# Substitutions in a minibinder against a ChrR-like cupin protein

The target was a bacterial ChrR-like cupin domain-containing protein, possibly represented here by a single domain. Its site combined a short alanine-rich helix with neighbouring strands and loops that carried several acidic side chains.

Target sequence: MRNGPATIVDQLRSLELQEPGAAAAAVYDQPIALRLLYEDPASGEEHYLVRYPAGVRGRVHRHTAAHTIVVLEGRLDANGQVIGPGAYAHFPAGEPMQHQATAQGPCLFVLLFHGPFDVEVLGEQSGGC

Starting binder, 89 residues: MDEIEKAENAIMRMLRALERAGDAGDMKEAERIFKETGKLILKSIKDTKEELAAAKSEDDKKRLSRYLKAFKKLLKENKRIWGEALANQ

Here is the predicted structure of the unmutated complex.
Amino acid sequence: MRNGPATIVDQLRSLELQEPGAAAAAVYDQPIALRLLYEDPASGEEHYLVRYPAGVRGRVHRHTAAHTIVVLEGRLDANGQVIGPGAYAHFPAGEPMQHQATAQGPCLFVLLFHGPFDVEVLGEQSGGC
Amino acid sequence: MDEIEKAENAIMRMLRALERAGDAGDMKEAERIFKETGKLILKSIKDTKEELAAAKSEDDKKRLSRYLKAFKKLLKENKRIWGEALANQ
């Protein structure tokens, strides 16, 4: 599956973003927006451009796939560490994660899942979930 | 994982696969995916309605209502993408 054409986006900031699915929306207390940049069904790679509104809070969750974040604009709170434009962060599969914006403004970042992923929301009591 | 949440993710991936098959002109595969995805969506709507009817908390009701709306939208999207695949032949 690596024989297809290259995927090139000259200006990520120019892409129109879309509403997330219900599962992704449920992680956050405000609407986020995202755009699929690339996927390889054979490996399970999925790459997104994501925008968080200012002050959005995310629930603690776990990704089944390792993922990488590159921040383009604003500041992203990644597991309590605030990182800004140009930051690179890699997170191994299975670790609890909480990603959110700061109150100062929205943020825009690239999110690369390196394999098939699913999301498990954590941090709530186990009442049927 | 929540079975409803897993179903939504699977359906969205299947819809992208349907679009790819149609774009490649593989109409046998596209029809297979269209039918299989449609079955999963209808089952998901049924399952979500049953869970919604049994839901006790307002948070659960709100969450399940969002999924129900999402699955209904995905049903329309499945038909739209299949229709576009047919039209591009």

The binder's helix 1 lay across target G21 to A23, L36, E39, E46, F117 and D118, while Y67 on its helix 3 rested against target A22 and A23. All structures and binding outcomes here are predictions of the interface, with no experiment behind them.

## Design 1

R to M at position 13 with A to T at position 70: probable large impairment of predicted binding relative to the starting design.

Binder R13, on helix 1, had formed a salt bridge with target E46 and a hydrogen bond to the backbone of target F117. Binder A70, on helix 3, had only grazed target A22. The variant could not be placed reliably. Methionine cannot make either of arginine's bonds, a likely cause, though the substitutions were not separated.

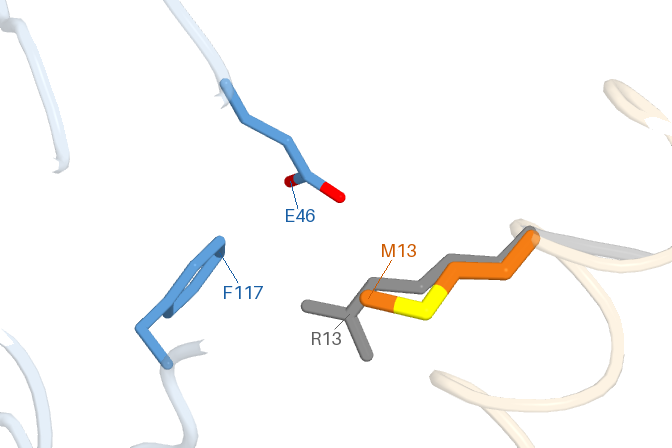
R to M at position 13, overlaid on the earlier pose, with the old side chain gray, the new one orange and target E46 and F117 blue. Each close-up shows one of several predicted models, with close polar atoms joined by dashes; the text follows the consensus of the predictions, so the two can differ.

## Design 2

The variant with R to Y at positions 13 and 16 was predicted to be a far weaker binder than the current lead, still the starting design.

Binder R16, one turn from R13, had lain against target L36 and E39 and formed salt bridges with target E39 and E46. With both tyrosines, no dependable binding mode emerged. Neutral rings presumably could not replace two positive charges facing this acidic patch.

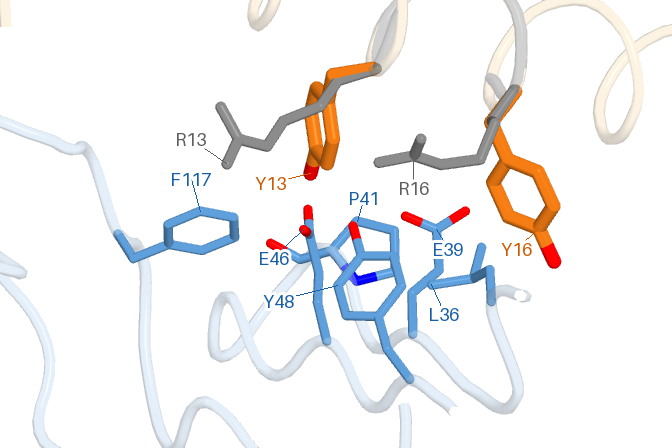
R to Y at positions 13 and 16, overlaid on the earlier pose, near target L36, E39, E46 and F117.

## Design 3

E to I at position 5 with R to M at position 20, set against the current lead, underperformed it by a wide predicted margin.

On helix 1, binder E5 had touched target A23 while sitting near the like charge of target D118, and binder R20 had paired with target E39. The variant's placement was uncertain. The lost salt bridge, the branched isoleucine or both may have been responsible.

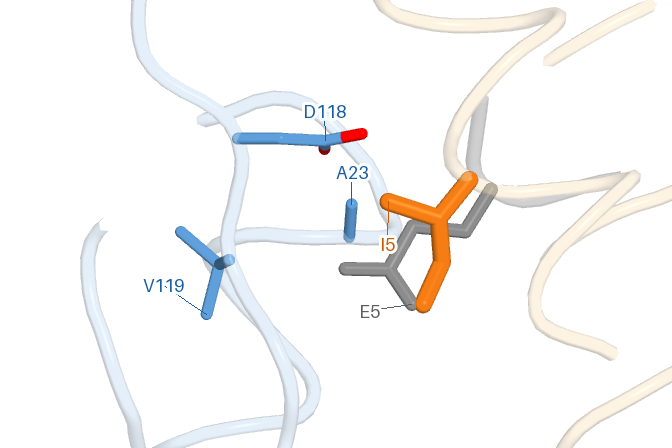
E to I at position 5, overlaid on the earlier pose, with target A23, D118 and V119.

## Design 4

In the modelled complex, E to A at position 5 was a strongly affinity-enhancing change.

Alanine only brushed target A23, where glutamate had packed against it, but it put no negative charge beside target D118. Relief of that repulsion, perhaps helped by the smaller size, probably outweighed the lost packing. This design became the current lead.

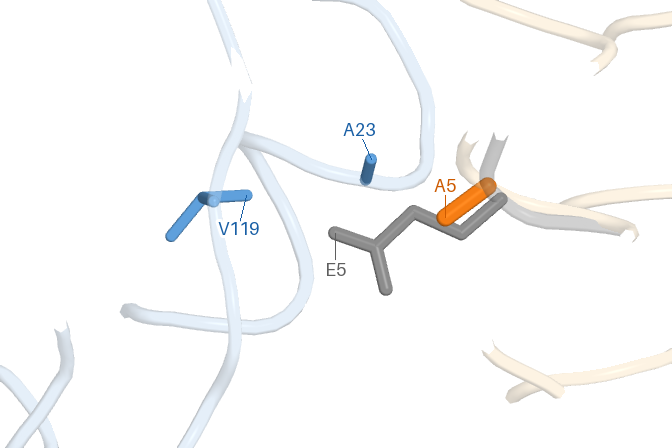
E to A at position 5, with target A23 and V119.

## Design 5

N to R at position 9 with K to N at position 69: probable impairment of predicted binding.

In the current lead, N9 on helix 1 rested on target F117. Arginine kept that contact and added a salt bridge to target E46, while binder position 69, on helix 3, made no lasting contact in either form. The contacts did not explain the decline, although a third arginine may have crowded binder R13 and R16, which already shared that glutamate.

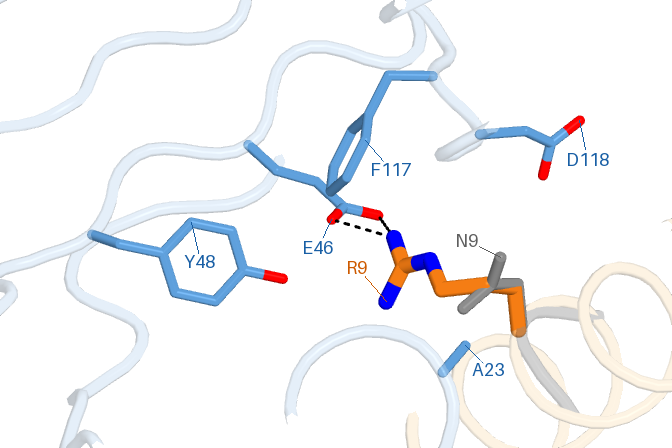
N to R at position 9, with target E46, Y48, F117 and D118.

## Design 6

The variant with N to Q at position 9 was computed to be a weaker binder than the current lead.

Glutamine, one methylene longer, stayed against target F117 and also reached target D118. As with arginine, extra contact brought no benefit, suggesting that the shorter asparagine fitted this spot better.

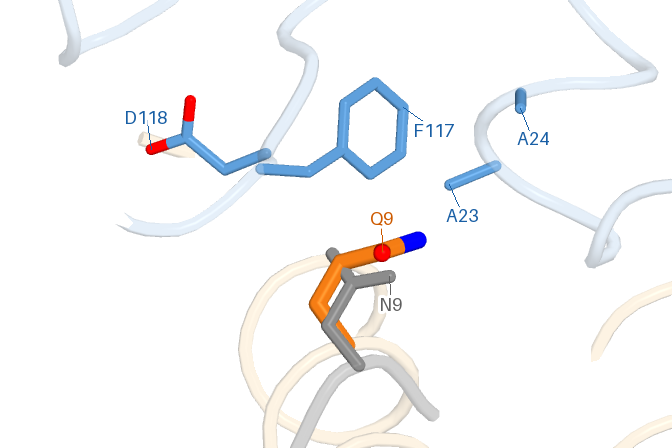
N to Q at position 9, with target A23, A24, F117 and D118.

## Design 7

R to A at position 66 with L to Y at position 74 outperformed the current lead in the prediction.

Both positions lay on helix 3. Binder R66 had packed against target A22, which alanine only skimmed. Binder L74 had made no persistent contact, whereas tyrosine lightly touched target G21 and A22. Elsewhere, binder N9 lost its packing on target F117. These contacts did not clearly explain the gain, and neither substitution could be credited alone. Both were carried forward.

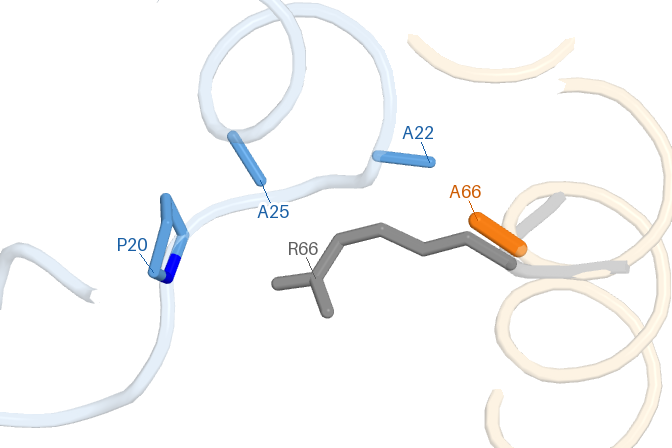
R to A at position 66, with target P20, A22 and A25.

## Design 8

A to F at position 5 with E to M at position 8: probable severe impairment of the modelled interface.

Binder A5 had just reached target A23. Binder E8, also on helix 1, had nestled against target G21 and A22 and hydrogen-bonded to the backbone of target A22 and A23. The variant had no trustworthy docked position. Both the bulky ring and the missing carboxylate were plausible causes.

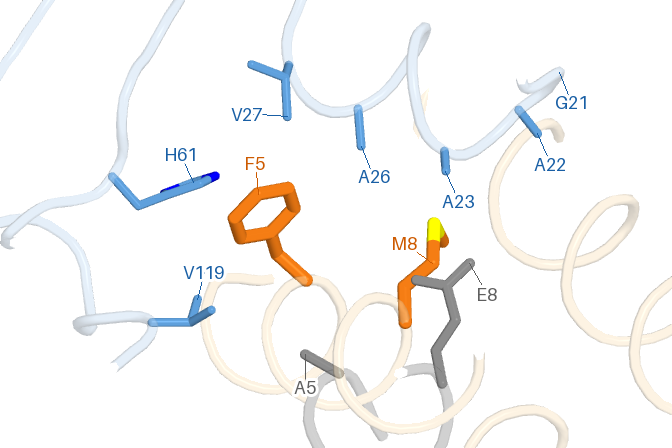
A to F at position 5 and E to M at position 8, with target G21, A22, A23 and V119.

## Design 9

The variant with D to K at position 2 was predicted to be a stronger binder than the current lead.

Binder D2, at the start of helix 1, had sat near target E120, another acid. Lysine lay against that glutamate and formed a salt bridge, apparently turning repulsion into attraction. Helix 3 also gained contacts: binder D59 paired with target R59, and binder R63 packed against target A26 and paired with target E124. This design became the current lead.

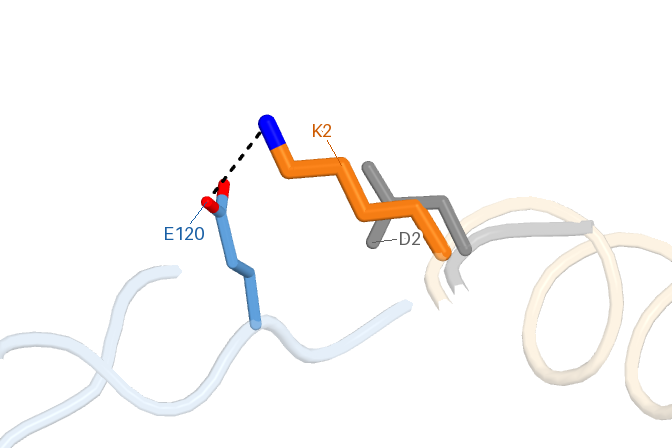
D to K at position 2, with target E120.

## Design 10

For the modelled complex, R to Q at position 16 was a sharply affinity-reducing change.

Glutamine is polar but shorter and uncharged, so it could not reproduce arginine's salt bridges with target E39 and E46, and it offered less surface to target L36. No reliable complex was obtained. Losing this one arginine appeared enough to unsettle the interface, even with binder R13 and R20 present.

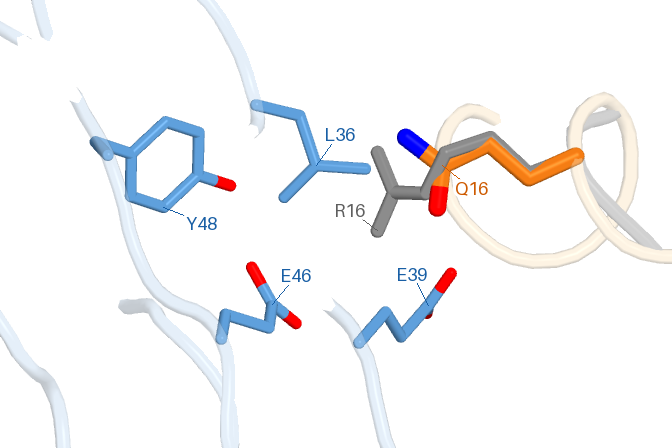
R to Q at position 16, overlaid on the earlier pose, with target L36, E39, E46 and Y48.

## Design 11

E to L at position 8, compared with the current lead, fell far short in predicted binding.

The binder no longer had a well-defined placement. Target G21, A22 and A23 might seem suited to a hydrophobic partner, but binder E8 had bonded to the backbone there. A leucine side chain cannot do so, which probably accounted for the loss.

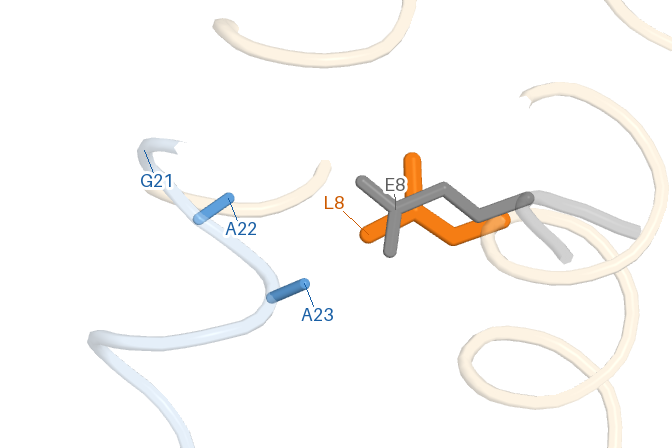
E to L at position 8, with target G21, A22 and A23.

## Design 12

In the computed complex, D to E at position 59 was a roughly affinity-neutral change.

Either acid at this helix 3 position formed a salt bridge with target R59. That arginine, a flexible side chain on a loop, could presumably accommodate both lengths. The current lead kept its aspartate.

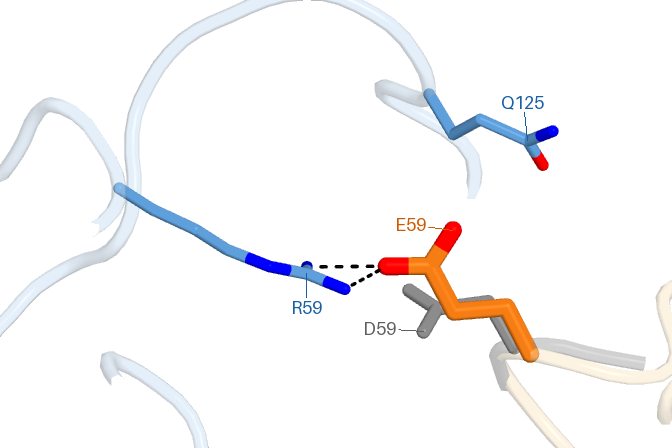
D to E at binder position 59, with target R59 and Q125.

## Design 13

R to P at position 13: probable major impairment of predicted binding.

Proline removed the group that had bonded to target E46 and the backbone of target F117, and the variant found no convincing orientation. Proline also lacks a backbone NH and tends to break helices, so lost contacts could not be distinguished from damage to helix 1.

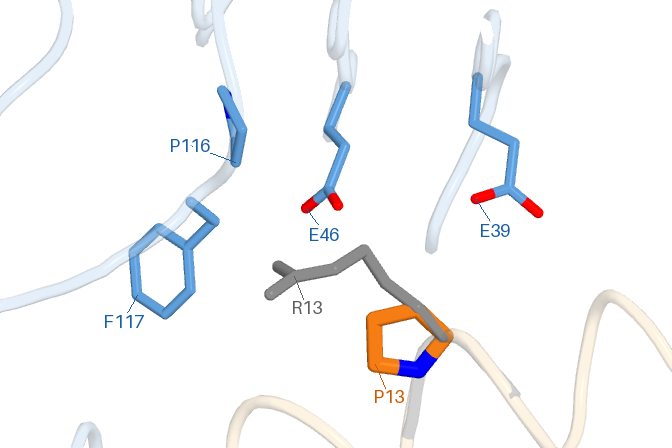
R to P at position 13, with target E39, E46, P116 and F117.

## Design 14

The variant with E to R at position 8 was modelled as a much weaker binder than the current lead.

Its position on the target was unresolved. Binder E8 had met target A22 and A23 at the start of their helix, where exposed backbone NH groups generally favor a negatively charged acceptor. Arginine, a bulky, positive donor, was probably mismatched to that site.

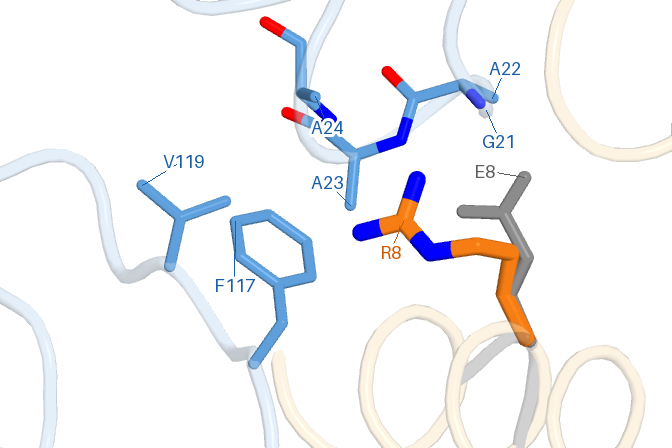
E to R at position 8, overlaid on the earlier pose, with target G21 to A24, F117 and V119.

## Design 15

E to Q at position 8 greatly underperformed the current lead in the prediction.

Glutamine has nearly the shape of glutamate and can still accept a hydrogen bond, yet the variant could not be positioned with confidence. This suggested that the backbone of target A22 and A23 called for the charged carboxylate itself.

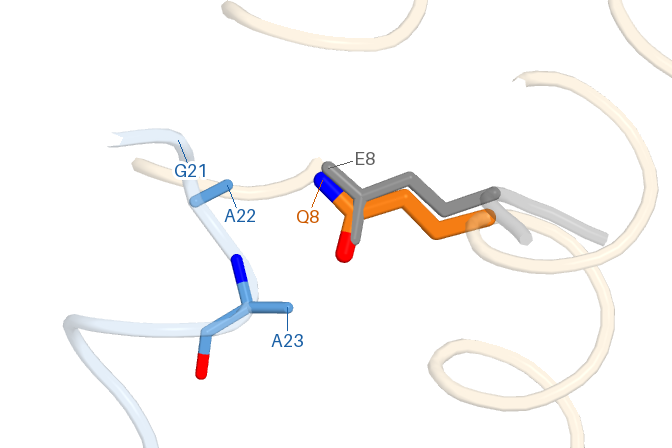
E to Q at position 8, with target G21, A22 and A23.

## Design 16

For the predicted complex, A to L at position 5 was a strongly affinity-reducing change.

Leucine packed against target A23 more fully than alanine had, but binder K2 lost its packing on target E120, as did binder R63 on target A26. The added bulk may have shifted the binder. A preference for a small residue also fitted the isoleucine and phenylalanine designs, though each had a second substitution.

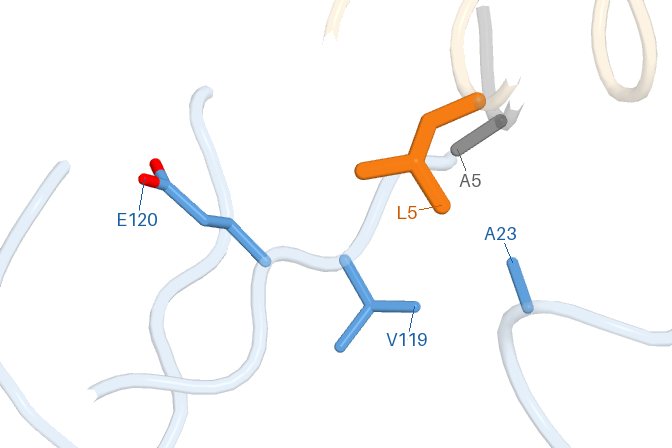
A to L at position 5, with target A23, V119 and E120.

## Design 17

E to K at position 8 with R to W at position 63: probable large impairment of computed binding.

No credible binding mode remained. Lysine could not accept the hydrogen bonds from target A22 and A23. Tryptophan removed a like charge near target R59, but also the means to pair with target E124. Earlier designs made position 8 the likelier cause, leaving tryptophan's share unknown.

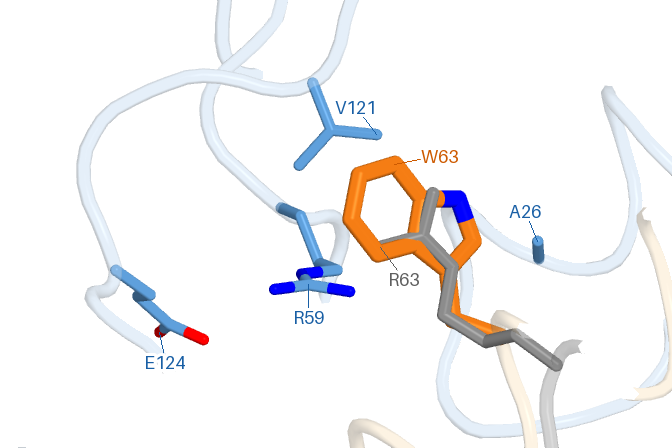
R to W at position 63, with target A26, R59, V121 and E124.

## Design 18

The variant with E to D at position 8 and R to L at position 63 was predicted to be a far weaker binder than the current lead.

Aspartate kept the backbone hydrogen bonds to target A22 and A23, but its packing moved from target G21 and A22 to A23. Leucine stayed against target A26 without the salt bridge to target E124, and binder D59 lost its pairing with target R59. The shorter acid, the lost salt bridges or both could have caused the drop.

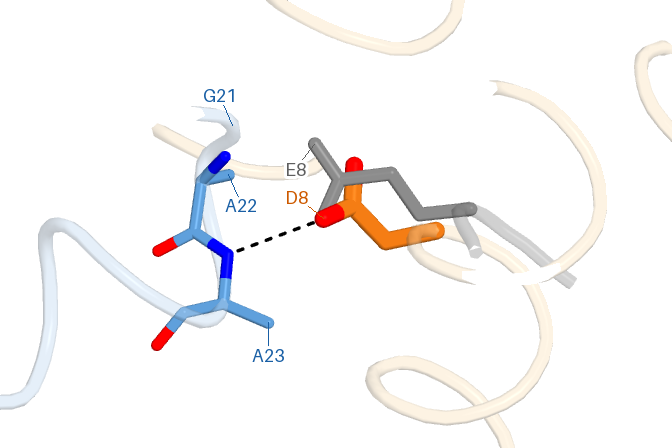
E to D at position 8, with target G21, A22 and A23.

## Overall best design

Design 9 was the best overall, with a confidently predicted interface that ranked far above the start. It carried D to K at position 2, E to A at position 5, R to A at position 66 and L to Y at position 74.

Final binder sequence: MKEIAKAENAIMRMLRALERAGDAGDMKEAERIFKETGKLILKSIKDTKEELAAAKSEDDKKRLSAYLKAFKKYLKENKRIWGEALANQ

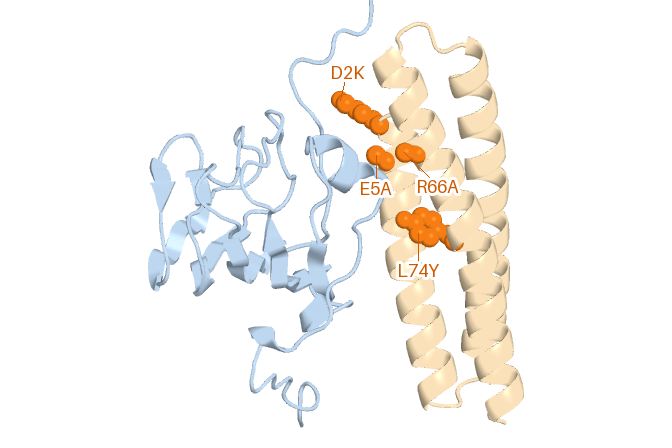
The whole final complex, with the target pale blue, the binder pale orange and side chains that differ from the start as orange spheres.

## What the predictions favor for this target

Helix 1 carried most of the interface. The predictions favored glutamate at binder position 8, bonded to the backbone of target A22 and A23, and arginines at positions 13 and 16, facing the acidic patch of target E39 and E46. Binder R20 joined that patch, though it was never varied alone. Nearby, they favored lysine at position 2 opposite target E120, a small alanine at position 5 and asparagine at position 9.

On helix 3, either acid served at position 59, and binder R63 supplied a salt bridge whose separate value was not established. Binder A66 and Y74 were favored as a pair. Binder M12 on helix 1 and Y67 on helix 3 covered target G21 to A23 but were never varied.

The predictions argued against acids beside target D118 and E120, bulk at binder position 5, longer side chains at position 9, and replacing binder E8, R13 or R16. At positions 8 and 16, even polar glutamine was a poor stand-in for the charged residue.